Q: The target is the bacterial flagellar protein FliJ: MFFKETRREIHKALIRDREENVRFNEMIIESYQKMEKLYRSYPGRAEREKADEYRKMVSQWKSNLASARGRLAQAKREYDEMYRDKQSLPLIQSGIFEET

The starting nanobody, numbered sequentially along its chain, is: QVQLVETGGGLVQAGGSLRLSCVASGGSFYINFMGWFRQAPGKERDFVAGIANPGGFTYYQDSVKGRFTISRDNAKNTVYLQMNSLKPEDTAVYYCKAFLQKSPFDFEVSSVWGRGTLVTVSS

Co-folded model of the target and the binder:
């Protein structure tokens, strides 16, 4: 009882950590998007060049976001596979398939 | 290796104020985000407030908006959390978290947690 629930809670904590990382990436992207919008609102070549730099950072951080979302999805799949409704696993191991 | 050290926690009466500090040290890193999380006994860790690079845009949990203010000093790699109008439900261990890169051109991101600082708000 105690060890099984502790391991499951550790895996839930991993999922929460992955969710936090996704949210962090979304906040960073939003910050770069706001900076691009701000600099693009100003006249001048230097300001447009800075806005273009911020746009490039958005693109690069979107790749980080995709990776963070992938890690979250993987953690959720591993949790489901490891801690699926255990009622199905005992039925599979009962040897029902040996008759066919 | 980067370390985060929180200071400023303690015991305070409801309605009072505290100022938390989180100092990042231990190398040359680009810090994308620094923020505060808190965990009350028996509860999950909650986001409280954060400040992002570039631009210093701030983010707050709804329950602390108007009472808490996050700020930073980039020269010192430090963020501050000014907590005003404290309530007993703000009692928690407050953790600092940072997301960082080795350089602005390296998009491999790592994160680090501080050890936490206890804030107790008594009635």
């Amino acid at each position: 009882m105690f060890f099984k629930e502790t391991r499951r809670e550790i895996h839930k904590a991993l999922i929460r950590d992955r969710e936090e990382n996704v949210r962090f990436n979304e906040m960073i992207i939003e910050s770069y998007q706001k900076m691009e919008k701000l600099y693009r609102s100003y006249p001048g070549r230097a300001e447009r060049e800075k806005a273009d730099e911020y746009r490039k950072m958005v693109s690069q951080w979107k790749s980080n976001l995709a990776s963070a979302r992938g890690r979250l999805a993987q953690a959720k799949r591993e949790y489901d596979e490891m801690y699926r409704d255990k009622q199905s696993l005992p039925l599979i191991q009962s040897g029902i398939f040996e008759e066919t | 290796q980067v370390q985060l050290v929180e200071t400023g926690g303690g015991l305070v009466q409801a309605g009072g104020s505290l100022r938390l500090s989180c100092v990042a040290s231990g190398g040359s890193f680009y810090i994308n985000f620094m923020g505060w999380f808190r965990q009350a006994p028996g509860k999950e860790r909650d986001f409280v407030a954060g400040i992002a690079n570039p631009g210093g845009f701030t983010y707050y949990q709804d329950s602390v908006k108007g009472r808490f203010t996050i700020s930073r000093d980039n020269a010192k790699n430090t963020v501050y959390l000014q907590m005003n109008s404290l309530k007993p439900e703000d009692t928690a261990v407050y953790y600092c978290k940072a997301f960082l890169q080795k350089s602005p051109f390296d998009f491999e991101v790592s994160s680090v947690w501080g050890r936490g600082t206890l804030v107790t708000v008594s009635s």

A: Every structure and every effect on binding here is a computed prediction, not a measurement.

Q: What is your best estimate of how the nanobody swaps Gly55→Leu and Val109→Pro affect binding?

A: They weaken it, by this estimate. Val109 originally rests against the target's Phe24 and Trp61, while Gly55 grazes its Met35. The variant has no reliable pose, so the cause is uncertain, though both swaps restrict the backbone and could distort their loops.

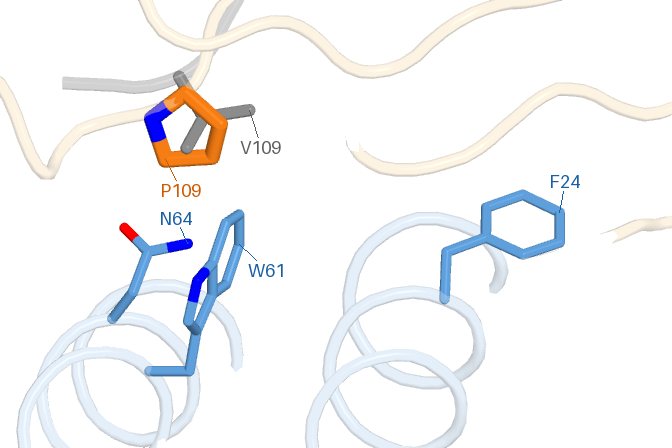
Val109→Pro is shown near Phe24, Trp61 and Asn64, with the old side chain gray, the new one orange and these target residues blue. Each close-up shows one of several predicted models, with close polar atoms joined by dashes; the text counts only contacts that most of the models share.

Q: Where does a variant with Lys97→Leu and Phe99→Leu stand against the baseline, our best design so far?

A: Behind it in predicted binding. In the baseline, Lys97 forms salt bridges with the target's Asp17 and Glu20, and Phe99 leans on its Phe24. The new contacts are uncertain, but leucine cannot pair with those acids, which may contribute.

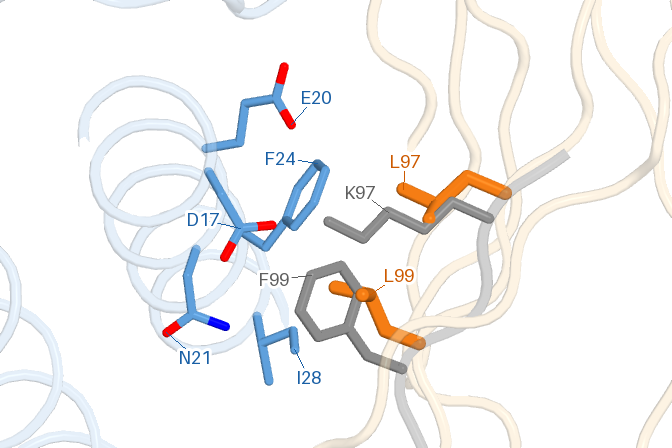
Lys97→Leu and Phe99→Leu appear with target residues Asp17, Glu20 and Phe24.

Q: How would you describe the impact of Phe57→Ala with Phe107→Gly?

A: Negative, the prediction says. Phe57 covers the target's Ser31, Lys34 and Met35, and Phe107 its Met57, Gln60 and Trp61. Removing both rings plausibly gives up much buried surface, although the variant cannot be placed with confidence.

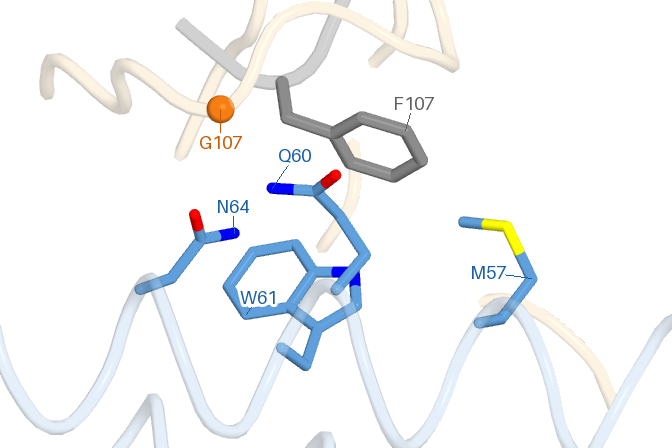
Phe107→Gly appears with target residues Met57, Gln60 and Trp61.

Q: In which direction do Phe33→Trp and Tyr59→Ile push binding?

A: Sharply downward, as modelled. Phe33 sits on the target's Phe24 and Met27. Tyr59 lies against the target's Met27 and Glu30, hydrogen bonding to Ser31 and the Met27 backbone. No dependable pose emerges, but isoleucine lacks that hydroxyl, and tryptophan may crowd its site.

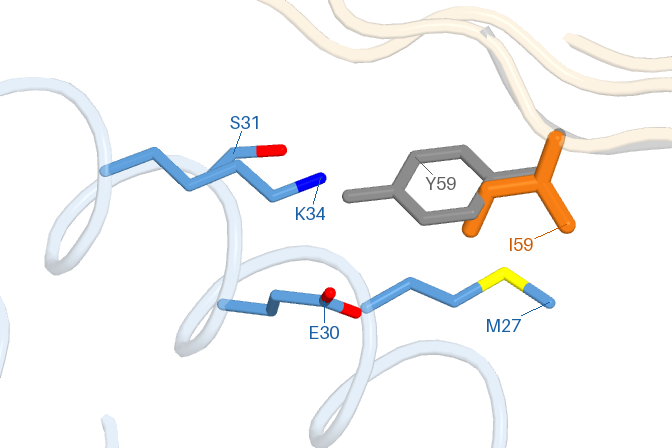
Tyr59→Ile is laid onto the earlier pose, beside target residues Met27, Glu30 and Ser31.

Q: Do Pro54→Tyr and Phe99→Trp raise binding?

A: They don't; they are predicted to lower it. Pro54 nestles among the target's Tyr32, Met35 and Tyr54, and Phe99 meets its Phe24. The larger replacements may not fit, though without a trustworthy pose that is only an inference.

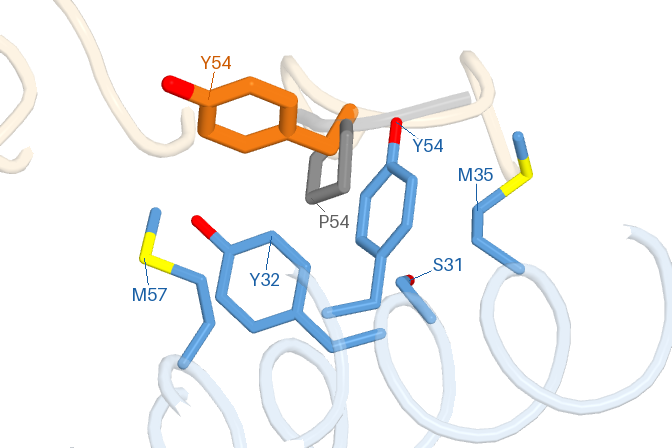
Pro54→Tyr appears with target residues Tyr32, Met35 and Tyr54.

Q: Would you estimate that Gly55→Leu with Phe99→Leu strengthens, weakens or preserves binding?

A: Weakens it greatly, by this estimate. Gly55 only brushes the target's Met35, and Phe99 offers a ring to its Phe24. Where the leucines would sit is unclear, and those modest contacts don't explain so large a drop.

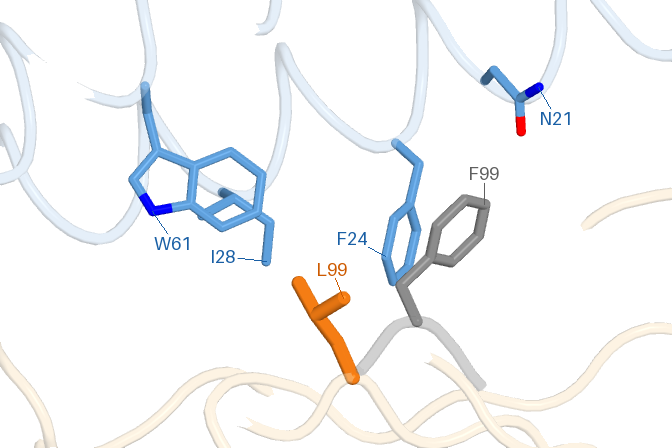
Phe99→Leu appears with target residues Asn21, Phe24 and Ile28.

Q: Where does Phe57→Val with Phe99→Val stand?

A: About level in predicted binding, so the starting design remains the baseline. Val99 still reaches the target's Phe24, while Val57 keeps its Ser31 and trades Lys34 and Met35 for Glu30. The backbones of nanobody Gly55 and Pro104 gain hydrogen bonds to target Ser31 and Tyr32, perhaps offsetting packing lost by nanobody Asn32 and Phe47. Neither ring appears indispensable.

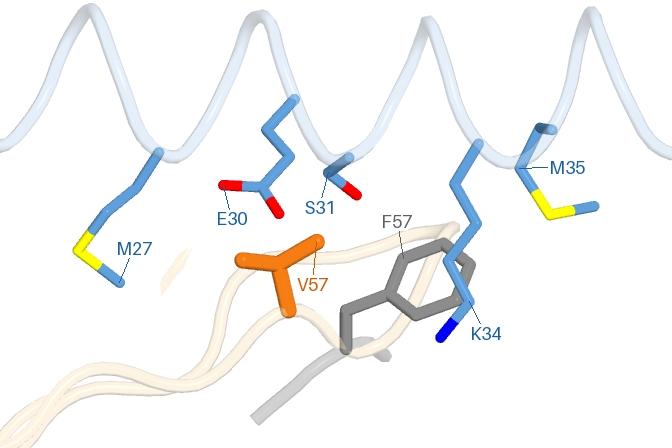
Phe57→Val appears with target residues Glu30, Ser31, Lys34 and Met35.

Q: What impact do Tyr30→Val and Ala52→Gln have?

A: A negative one is expected. Tyr30 just skims the target's Tyr32, and Ala52 its Ile28 and Ser31. The variant's placement is unresolved, but lightly touching positions may still shape a loop or have little room to spare.

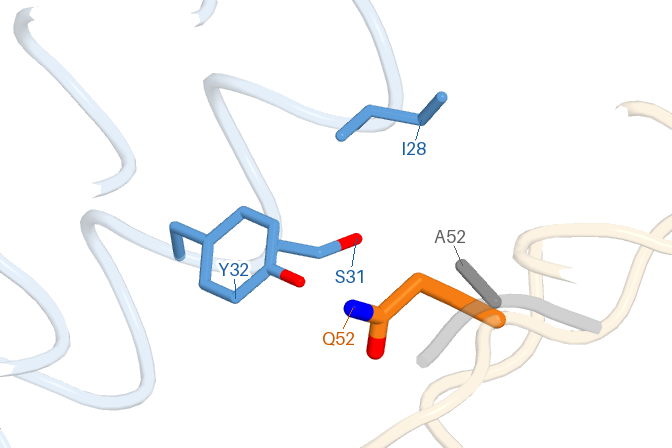
Ala52→Gln appears with target residues Ile28, Ser31 and Tyr32.

Q: Which way do Phe57→Tyr and Phe107→Tyr move binding?

A: Downward, as computed. Tyr57 keeps the same partners, but Tyr107 leaves the target's Met57, Gln60 and Trp61 for Ser67 and Arg71. Nanobody Tyr59 also loses its hydrogen bond to target Ser31. Moving a ring from a largely hydrophobic patch to polar neighbors may be the cost.

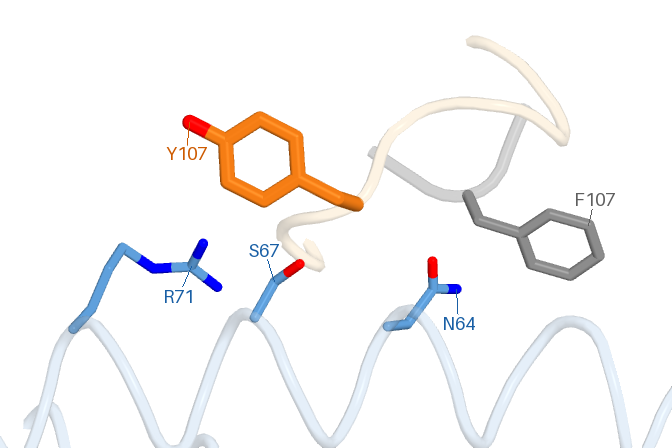
Phe107→Tyr appears with target residues Asn64, Ser67 and Arg71, the old binder laid onto the new pose.

Q: Say whether Asn53→Ser with Phe99→Leu raises binding.

A: It doesn't; predicted binding falls. Ser53, like the asparagine, only grazes the target around Ile28 and Ser31, and Leu99 still meets its Phe24. The harm may be indirect: nanobody Phe37 and Lys97 gain contact with that ring, but Asn32 loses it, and Tyr59's hydrogen bond to target Ser31 disappears.

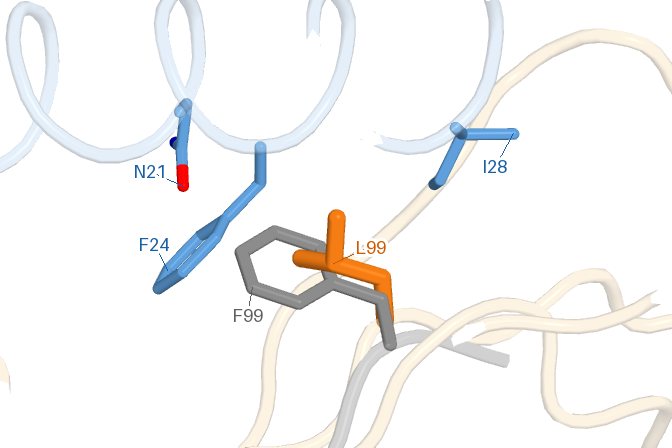
Phe99→Leu appears with target residues Asn21, Phe24 and Ile28.

Q: What is your estimate for Phe33→Leu with Gln101→Arg?

A: Binding is predicted to strengthen, and this becomes the baseline. Leu33 keeps the target's Phe24 and Met27 and adds Ile28. Arg101 lies against the target's Trp61, which glutamine hardly reached; arginine's long chain and flat charged tip suit an aromatic face. Nanobody Phe37 and Phe47 also close on target Phe24, though Tyr59 loses its bond to target Ser31. Either swap could be responsible.

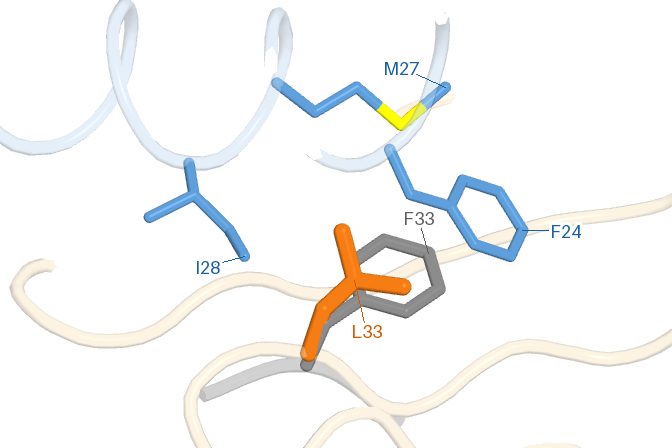
Phe33→Leu appears with target residues Phe24, Met27 and Ile28.

Q: Where does adding Ala52→Asp and Phe57→Met leave us against that baseline?

A: Far behind, by prediction, and with no credible pose. Ala52 lightly touches the target's Met27 and Ser31, so aspartate might bury a charge without a partner. Flexible methionine may also cover the target's Ser31, Lys34 and Met35 less well than Phe57.

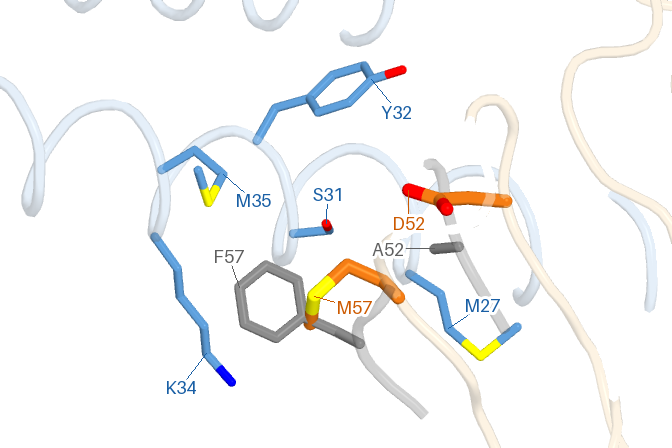
Ala52→Asp and Phe57→Met appear with target residues Met27, Ser31, Lys34 and Met35.

Q: How would you describe the impact of Arg101→Lys and Val109→Gly?

A: Negative, as modelled. Both original residues press on the target's Trp61. Lys101 instead hydrogen bonds to its Gln60, Gly109 merely brushes its Asn64, and nanobody Phe107 slips off target Met57 and Trp61. Keeping the positive charge seems not to make up for uncovering that tryptophan.

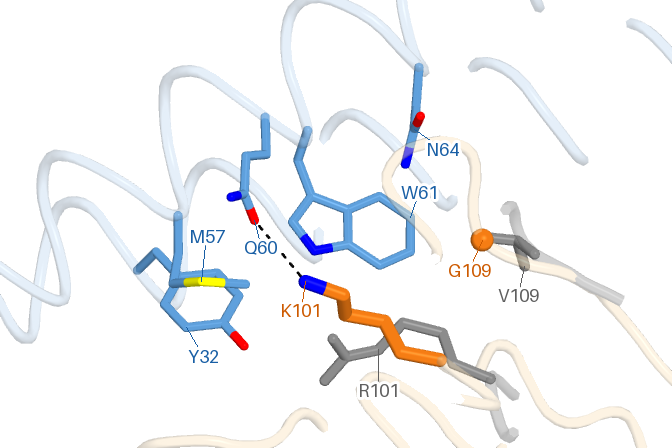
Arg101→Lys and Val109→Gly appear with target residues Gln60, Trp61 and Asn64.

Q: In which direction do Asn32→Asp and Phe99→Tyr push binding?

A: Strongly upward in the prediction, and both join the baseline. Asp32 keeps the target's Trp61 and gains Phe24, giving up Ile28 and a hydrogen bond to Tyr32. Tyr99 holds the target's Phe24 but releases Asn21 and Ile28.

Those contacts alone don't explain the gain. Better seating might: nanobody Tyr59 now hydrogen bonds to both the side chain and backbone of target Ser31, and Val109 regains target Phe24. This round cannot separate the two swaps.

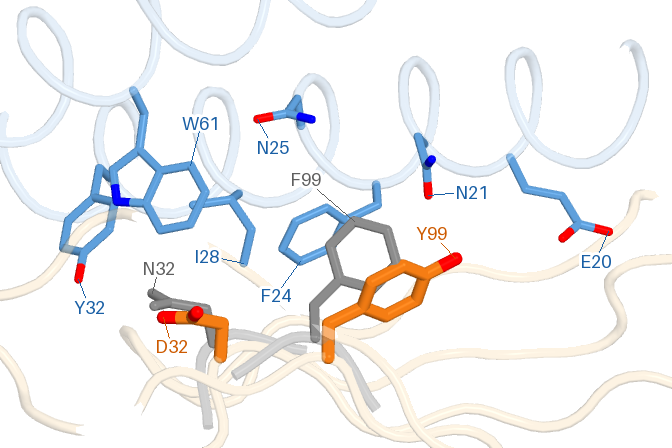
Asn32→Asp and Phe99→Tyr appear with target residues Asn21, Phe24, Ile28, Tyr32 and Trp61.

Q: Do Leu33→Phe and Pro54→Val raise binding?

A: They do, by prediction, and both are carried forward. The restored Phe33 touches the target's Phe24, Met27 and Ile28, as leucine did. Val54 keeps proline's contacts with target Ser31 and Tyr32 and adds the target's Tyr54. A compact branched side chain may suit that aromatic nook, though the returning ring could matter too.

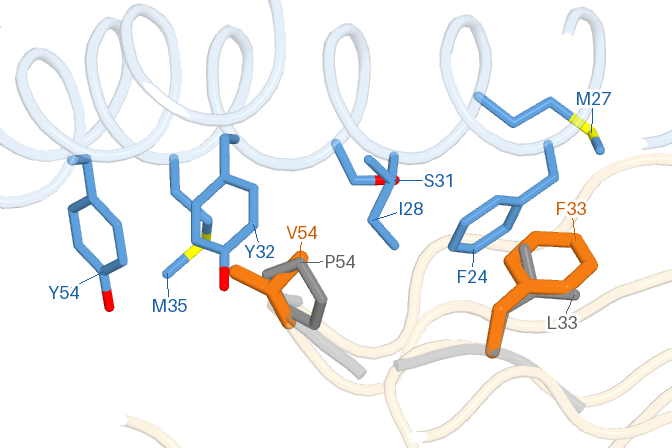
Leu33→Phe and Pro54→Val appear with target residues Phe24, Met27, Ile28, Tyr32 and Tyr54.

Q: On this baseline, do Phe57→Tyr and Phe107→Tyr strengthen, weaken or preserve binding?

A: Weaken it, by this estimate. Tyr57 again keeps its partners. Tyr107 stays on the target's Met57 and hydrogen bonds to Gln60, but loses Trp61 and a backbone hydrogen bond to Asn64. Nanobody Arg101 also leaves Trp61, and Lys97 loses its salt bridge to target Glu20. The new polar contact apparently cannot repay those losses.

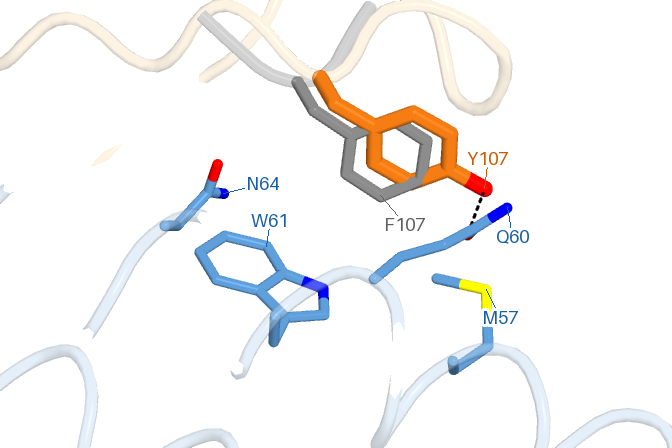
Phe107→Tyr appears with target residues Met57, Gln60, Trp61 and Asn64.

Q: Where does Phe33→Trp with Tyr99→Trp stand?

A: Behind the baseline in predicted binding. Trp33 retains the target's Phe24, Met27 and Ile28, and Trp99 adds its Asn21 to Phe24, while nanobody Tyr59 loses target Glu30. Such small changes give no clear explanation, though the extra bulk may strain the fit.

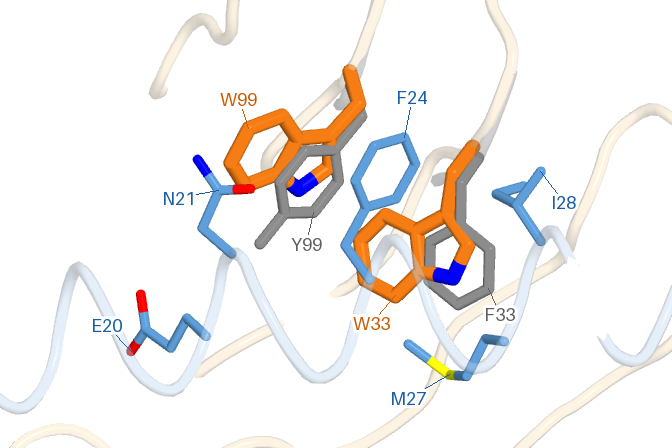
Phe33→Trp and Tyr99→Trp appear with target residues Asn21, Phe24, Met27 and Ile28.

Q: Which design comes out best overall?

A: The one carrying Asn32→Asp, Pro54→Val, Phe99→Tyr and Gln101→Arg, predicted to bind far better than the start, with a confidently modelled interface: QVQLVETGGGLVQAGGSLRLSCVASGGSFYIDFMGWFRQAPGKERDFVAGIANVGGFTYYQDSVKGRFTISRDNAKNTVYLQMNSLKPEDTAVYYCKAYLRKSPFDFEVSSVWGRGTLVTVSS

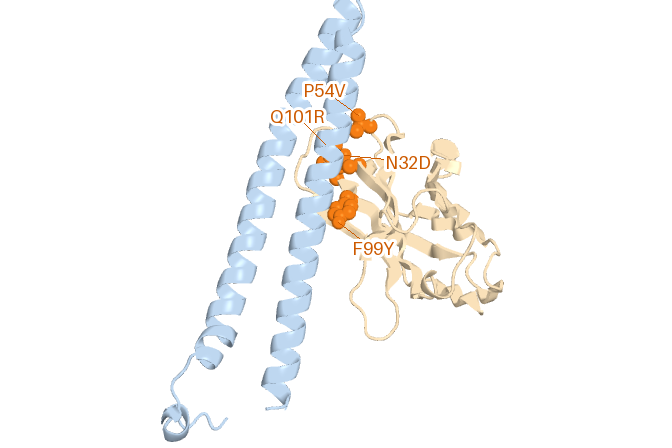
The final complex shows the target in pale blue and the nanobody in pale orange, with side chains that differ from the start as orange spheres.

Q: What does this target want from a binder?

A: The predictions favor close cover of its helical face around Phe24, Met27, Ile28 and Trp61. On the nanobody, that comes from medium-sized rings at Phe33, Tyr99 and Phe107, a compact Val109, a short Asp32 and a long Arg101. Leucine also seems workable at position 33.

At one edge, they favor nanobody Val54 as a small hydrophobe by target Tyr32, Phe57 over target Lys34 and Met35, and Tyr59 as a hydrogen bond partner for target Ser31. At the other, they favor complementary charges: nanobody Lys97 and Arg45 against target Glu20, and Glu44 against target Arg16.

Because the swaps come in pairs, individual blame is tentative. Still, the predictions disfavor uncovering the target's Trp61 and, on the nanobody, tryptophan at 33 or 99, leucine at 55 or 99, larger polar residues at 52, tyrosines at both 57 and 107, and losing the charge at 97 or the hydroxyl at 59.